Q: The target is a bacterial nucleotidyltransferase: MSRAGTKYIEVHMALDLSGLEKAVKSFEEAVDYSNNLPENIAADIVRDSVIQRFEYTYELGWKLLQRWIKLNIGPEEAEPRTKKDLFRLAAKKNLIDDPSPWFEFSEARNQVARTYNEKNAKYVYDVAIKFLPAVKVLLKELEQNND

The starting minibinder is: EEEEEEEEEEEEEDREIEILEERAEVNDVLFDMLKSFVEEFEKYKEISDDKEDIDEIAEEIFKGFKVPLKVQRRLFSLLEEASEEEEE

A model of the two together, with the target as the first chain:
Amino acid sequence: MSRAGTKYIEVHMALDLSGLEKAVKSFEEAVDYSNNLPENIAADIVRDSVIQRFEYTYELGWKLLQRWIKLNIGPEEAEPRTKKDLFRLAAKKNLIDDPSPWFEFSEARNQVARTYNEKNAKYVYDVAIKFLPAVKVLLKELEQNND
Amino acid sequence: EEEEEEEEEEEEEDREIEILEERAEVNDVLFDMLKSFVEEFEKYKEISDDKEDIDEIAEEIFKGFKVPLKVQRRLFSLLEEASEEEEE
């Protein structure tokens, strides 16, 4: 029987996932709009909007994942040396299905920060499309494990 | 102490998340404006005999949306009083 103050833990350990939820919903909306938009002058700009939403949704996703690990496993595990180690741990905890696509998402995110050009934008957009279902899995798992 | 140091780290993490959430909100506004412009230009093109001129005008207007990161950063700076920190 644990003597730990569970009341204190429950008050401080619950994650506020509302921001990630809104970001995922907005990201999905932009992806759907880009898929239904006929080829025209706005298509490139809509694609840029998808890339922007990929960027911050990815950042929110992994930061909340890291916080979940800090709260539920421990601070030392929450500070891995690389993003790859973070995603490997997340997969071990069944918060994501597979860490390998997340390595690609991380690389695509870095490309957005470094260089913006047409070739890079198309590559990042293609990765962002794959990111949508993956981040929906993460959000669902964080929500189910938030108690 | 450890508790005080841990609280400062949590406050910094919270601030980083808040910045991302504010960025998301600004992007929602910009996206709604973009959708409105796309819809209006497509309507105007359907009834116009000068479709090529309309495409040229739209192209110039949409250039303003093509660098949303710059606009986004400026809006964040205006909305964030603690954003006096410059990234190098």

A: Every structure and binding outcome here is predicted rather than measured.

Q: In the first trial, is the binder with alanine 58 to glutamate predicted to bind more strongly?

A: Yes, it is predicted to bind far more strongly. Ala58, on the binder's second helix, only grazes target Ile41. The longer glutamate reaches target Asn40, resting against it and hydrogen-bonding to it. That may outweigh two losses: binder Glu42's bond to the same asparagine, and binder Phe62's contact with target Ile45. This becomes the working design.

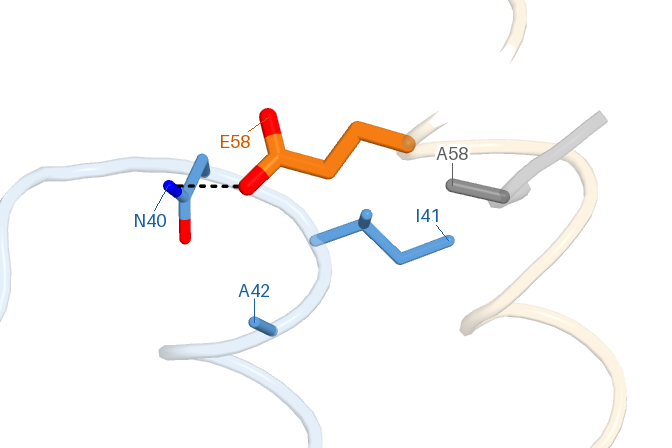
Alanine 58 to glutamate, with the old side chain gray, the new one orange, and target Asn40, Ile41 and Ala42 blue. The close-ups each come from a single predicted structure, whose polar contacts are dashed; the text counts only contacts that most of the models share.

Q: How do aspartate 28 to arginine and glutamate 58 to proline together affect affinity?

A: Predicted affinity falls sharply, and no reliable bound arrangement emerges. Binder Asp28 hydrogen-bonds to target Ser26 and pairs with target Arg53, which an arginine would probably repel. Proline removes the glutamate that reaches target Asn40 and may distort the helix. Either mutation could be responsible.

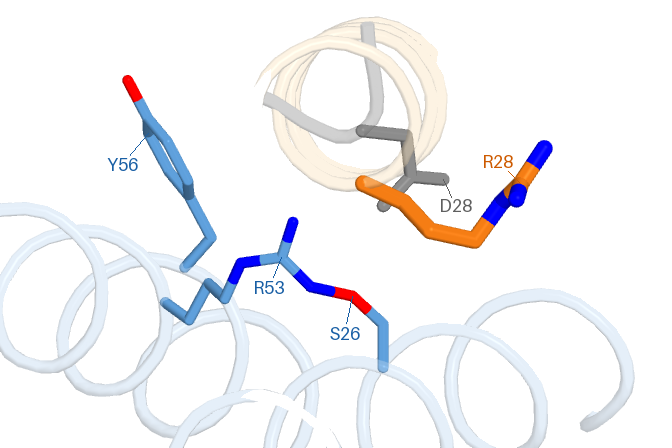
Aspartate 28 to arginine, beside target Ser26, Arg53 and Tyr56.

Q: Does serine 77 to glutamate give stronger binding than the working design?

A: No, computed binding is about the same. Neither side chain makes lasting contact with the target from this second-helix position, which may explain the indifference. Serine stays.

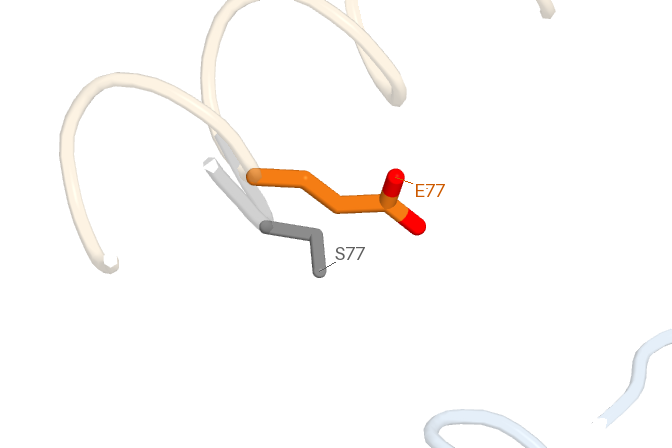
Serine 77 to glutamate, with no target residue near enough to draw.

Q: Is leucine 20 to isoleucine with phenylalanine 62 to leucine a downgrade?

A: Yes, a predicted downgrade. Binder Ile20 keeps leucine's contacts with target Tyr56, Glu59, Leu60 and Lys63, while binder Leu62 touches target Ile41 and Ile45 as well as Ala42. Those contacts don't explain the decline. Polar links rearrange elsewhere, however, and binder Arg23 loses its salt bridge to target Glu55.

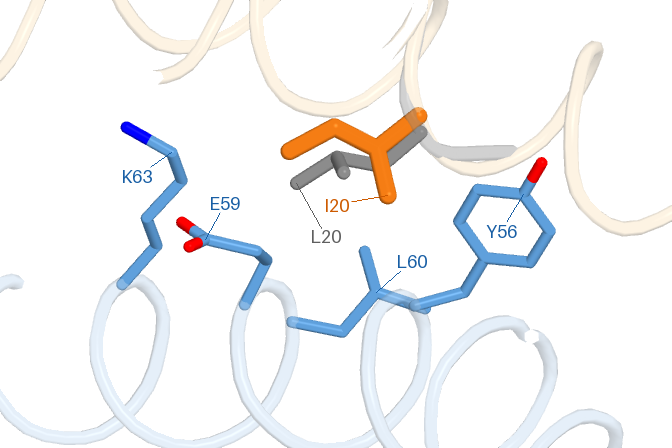
Leucine 20 to isoleucine, among target Tyr56, Glu59, Leu60 and Lys63.

Q: What does isoleucine 17 to glutamine do to the strength of the complex?

A: It greatly weakens the modelled complex, leaving the binder's placement uncertain. Ile17, on the binder's first helix, lies against target Lys63. A polar amide may be a poorer partner for that lysine's hydrocarbon stem.

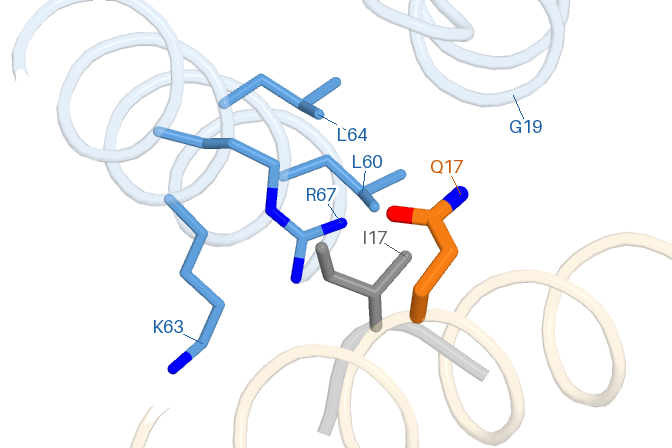
Isoleucine 17 to glutamine, overlaid on the earlier design's pose near target Leu60, Lys63, Leu64 and Arg67.

Q: Is glutamate 9 to alanine with phenylalanine 31 to isoleucine favourable or unfavourable?

A: Strongly unfavourable in the prediction, with no convincing docked structure. Removing binder Glu9 should ease repulsion from target Glu79. Binder Phe31, though, nestles among target Glu29, Ala30, Tyr33, Ser49 and Arg53, a surface isoleucine may be too small to cover. The trial doesn't separate the two effects.

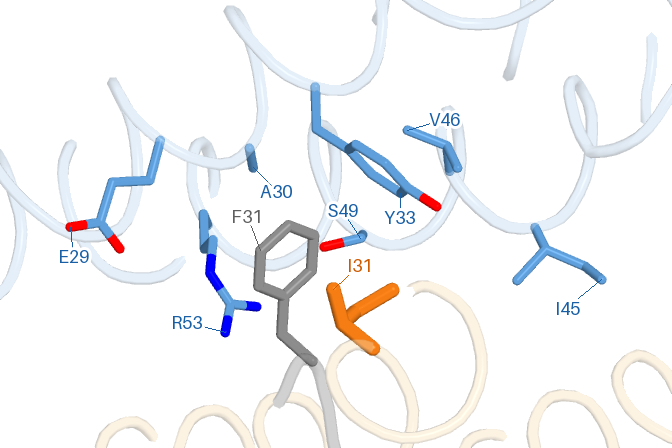
Phenylalanine 31 to isoleucine, with target Glu29, Ala30, Tyr33, Ser49 and Arg53.

Q: Is a variant with aspartate 28 to glycine and arginine 73 to glutamine expected to bind more strongly?

A: No, it is expected to bind far more weakly. Binder Gly28 gives up aspartate's links to target Ser26 and Arg53, merely brushing the latter. Binder Gln73 still touches target Gln52, but loses target Tyr116 and trades the salt bridge with target Glu55 for a hydrogen bond. Losing charge pairing on both helices is a plausible cause.

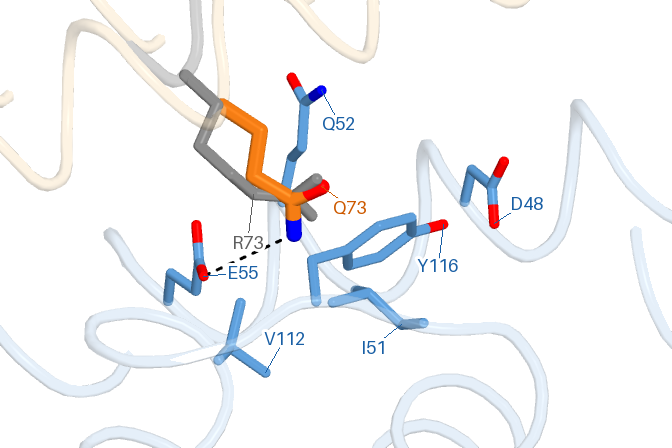
Arginine 73 to glutamine, near target Gln52, Glu55 and Tyr116.

Q: Evaluate the effect on affinity of lysine 66 to arginine with glutamate 80 to methionine.

A: Predicted affinity increases. Binder Arg66 keeps lysine's contact with target Ile45 and adds a salt bridge to target Asp48, perhaps through its longer reach. Binder Met80 gives up glutamate's bridge to target Arg109 and finds no stable partner. The new bridge may explain the gain, though neither mutation is tested alone. Both join the working design.

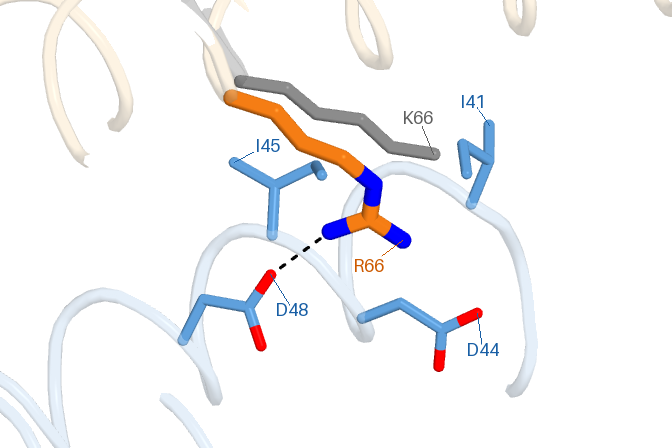
Lysine 66 to arginine, beside target Ile41, Asp44, Ile45 and Asp48.

Q: Does alanine 24 to methionine bring about stronger binding?

A: No, predicted binding weakens greatly. Binder Ala24 sits against target Tyr56, and methionine also reaches target Ala23. However, binder Leu20 loses that tyrosine, and binder Arg23 loses its hydrogen bond to target Gln52. The extra bulk seems to unsettle its neighbours.

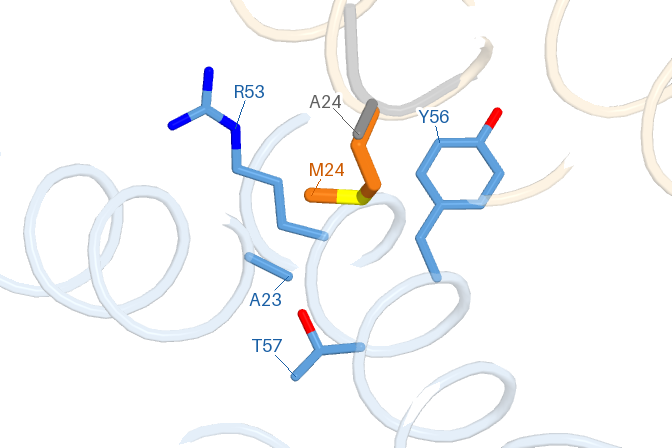
Alanine 24 to methionine, near target Ala23, Arg53, Tyr56 and Thr57.

Q: Should glutamate 16 to glutamine with isoleucine 17 to phenylalanine count as a downgrade?

A: Yes, a large one by prediction. Binder Gln16 has only a hydrogen bond where glutamate forms a salt bridge with target Lys63. In the working design, Ile17 just skims target Leu60, Leu64 and Arg67, whereas phenylalanine presses against these and Lys63. The added contact may fail to repay the lost charge, or may itself crowd the helix.

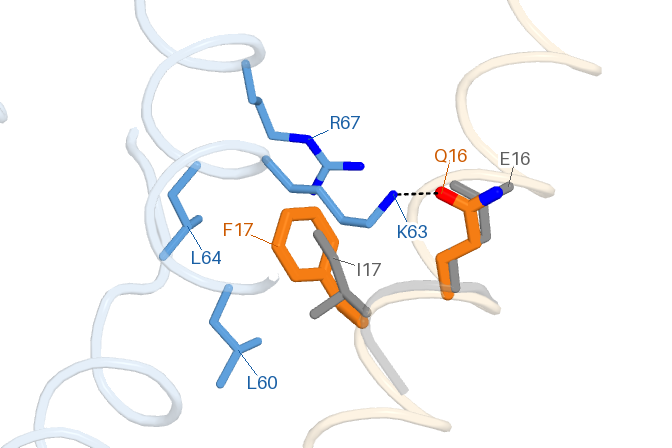
Isoleucine 17 to phenylalanine and glutamate 16 to glutamine, with target Leu60, Lys63, Leu64 and Arg67.

Q: What does isoleucine 17 to phenylalanine with alanine 24 to methionine do to the complex?

A: It weakens the predicted complex. Binder Phe17 makes the same contacts as before, and binder Met24 touches target Ala23, Tyr56 and Leu60, but binder Arg23 loses its links to target Gln52 and Glu55. The drop is milder than with methionine alone, so phenylalanine may partly compensate.

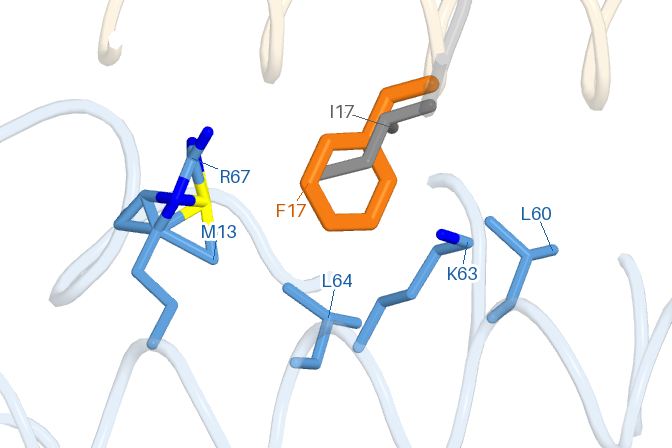
Isoleucine 17 to phenylalanine, near target Met13, Leu60, Lys63, Leu64 and Arg67.

Q: Is asparagine 27 to glutamine favourable or unfavourable for binding?

A: Unfavourable, as computed. Binder Gln27 keeps asparagine's backbone hydrogen bond with target Arg53 and its contact with target Tyr56, and adds a bond to target Gln52. Binder Gln72 loses its own bond to that residue, so the longer amide may simply displace an existing partner.

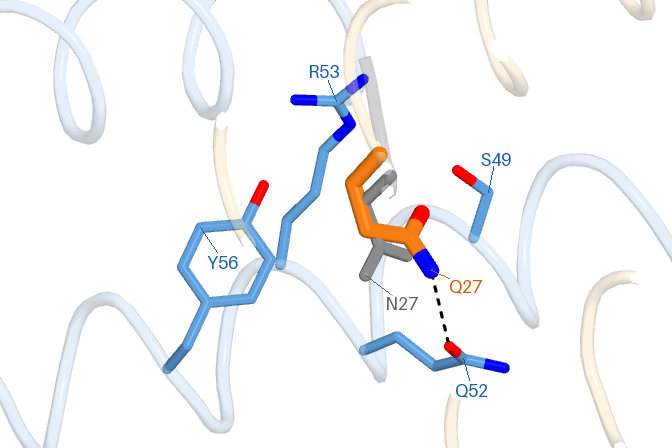
Asparagine 27 to glutamine, among target Ser49, Gln52, Arg53 and Tyr56.

Q: Is the variant with leucine 20 to glutamate and valine 38 to isoleucine predicted to bind more strongly?

A: No, predicted binding is far weaker, with no dependable placement. Glutamate puts a charge where binder Leu20 covers target Tyr56 and Leu60, close to the like-charged target Glu59. That looks more disruptive than enlarging binder Val38, which only brushes target Tyr33, Leu37 and Ala42, but neither mutation is isolated.

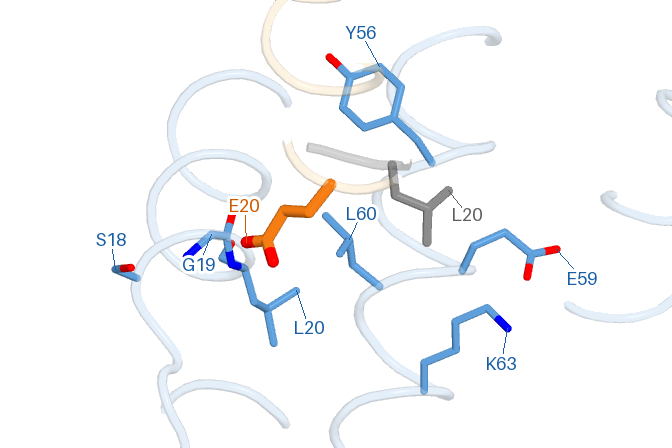
Leucine 20 to glutamate, overlaid on the earlier design's pose near target Tyr56, Glu59, Leu60 and Lys63.

Q: How does affinity respond to aspartate 14 to asparagine with leucine 20 to methionine?

A: Modelled affinity drops steeply. Binder Asn14 reduces a salt bridge with target Arg67 to a hydrogen bond. Binder Met20 keeps target Glu59 and Leu60 but loses Tyr56 and Lys63. Both the missing charge and the looser fit could contribute.

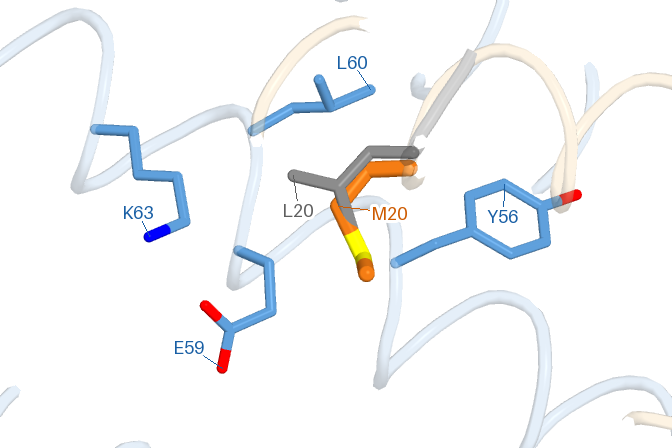
Leucine 20 to methionine, beside target Tyr56, Glu59, Leu60 and Lys63.

Q: Does alanine 24 to methionine with phenylalanine 62 to leucine strengthen binding?

A: No, binding is predicted to weaken, and the binder shifts on the target. Its Met24 again adds contact with target Ala23, while its Leu62 exchanges target Ile41 and Ala42 for Ile45. Binder Arg23 once more loses its links to target Gln52 and Glu55, consistent with crowding at position 24.

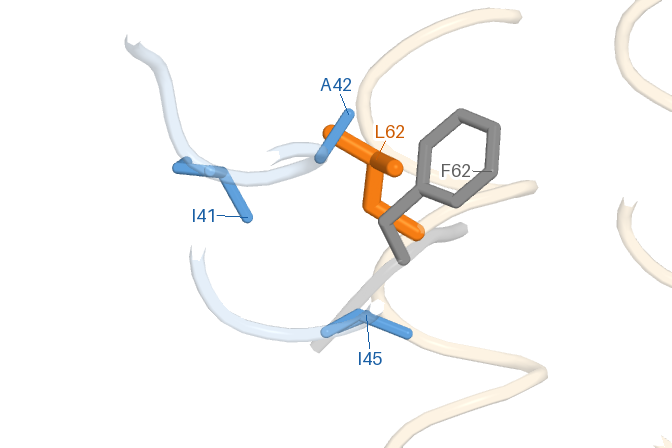
Phenylalanine 62 to leucine, near target Ile41, Ala42 and Ile45.

Q: Would arginine 73 to histidine with serine 77 to glutamate be a downgrade?

A: Yes, it is predicted to be. Binder His73 hydrogen-bonds to target Glu55 and the backbone of target Val112, but lacks arginine's salt bridge and its contacts with target Gln52 and Tyr116. Binder Glu77 pairs with target Arg109 while approaching the like-charged Glu55. Its neutral result in an earlier design points toward histidine as the cause, though the glutamate's contacts now differ.

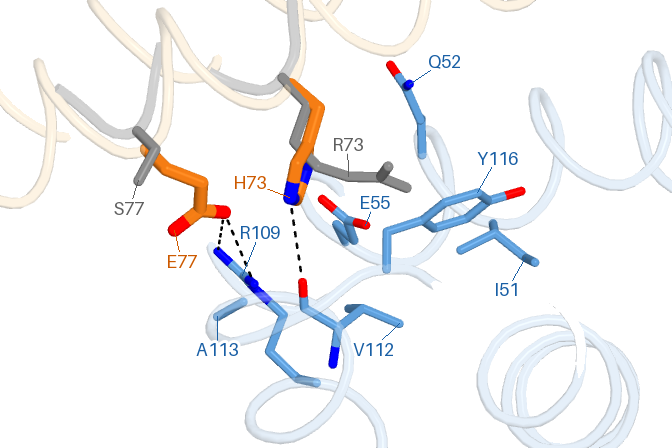
Arginine 73 to histidine and serine 77 to glutamate, with target Gln52, Glu55, Arg109, Val112 and Tyr116.

Q: What do leucine 20 to isoleucine and asparagine 27 to glutamine together do to the complex?

A: They weaken it greatly in the prediction. Binder Ile20 loses target Glu59, and binder Gln27 bonds to target Gln52, while binder Arg23 loses its own bond there and its close fit against target Glu55 and Tyr56. Glutamine alone costs less, suggesting that the branched isoleucine adds to the penalty.

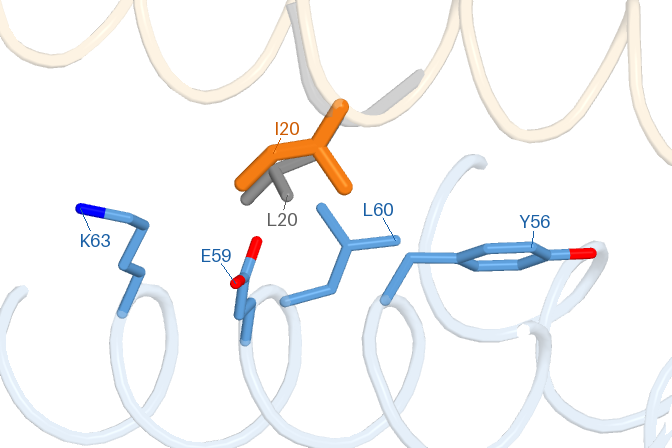
Leucine 20 to isoleucine, with target Tyr56, Glu59, Leu60 and Lys63.

Q: Which design is best overall?

A: The one carrying alanine 58 to glutamate, lysine 66 to arginine and glutamate 80 to methionine. It is predicted to bind far better than the start, with a confidently modelled interface.

Its sequence is: EEEEEEEEEEEEEDREIEILEERAEVNDVLFDMLKSFVEEFEKYKEISDDKEDIDEIEEEIFKGFRVPLKVQRRLFSLLMEASEEEEE

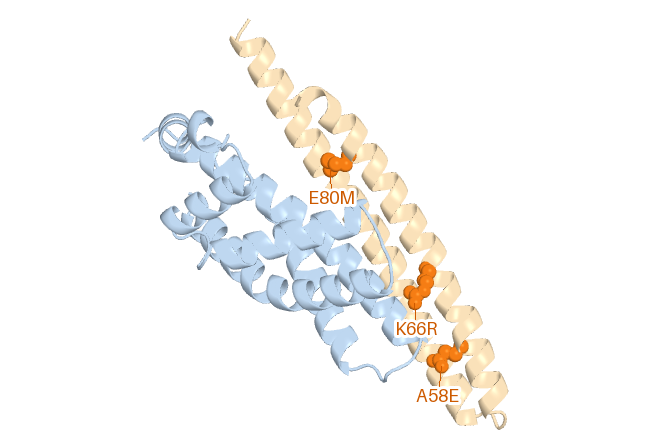
The final complex, with the target pale blue, the binder pale orange and side chains that differ from the start as orange spheres.

Q: What does this target want from a binder?

A: On the binder's first helix, the predictions favour closely fitted hydrophobic side chains: Leu20 against target Tyr56 and Leu60, a small Ala24 beside it, and aromatic Phe31 against target Tyr33. Around these they favour the short amide of binder Asn27 and complementary charges, with binder Asp14, Glu16 and Asp28 facing target Arg67, Lys63 and Arg53, and binder Arg23 facing target Glu55.

On the second helix, they favour Glu58 near target Asn40 and Ile41, Phe62 over target Ile41 and Ala42, and arginines at 66 and 73 to meet target Asp48 and Glu55. Many of these preferences rest on paired mutations and remain tentative.

They disfavour a polar residue at binder position 17, charge or altered shape at 20, bulk at 24, extra length at 27, and neutralising the salt bridges just described. Added contact tends not to help when it displaces the binder's existing links to target Gln52 and Glu55.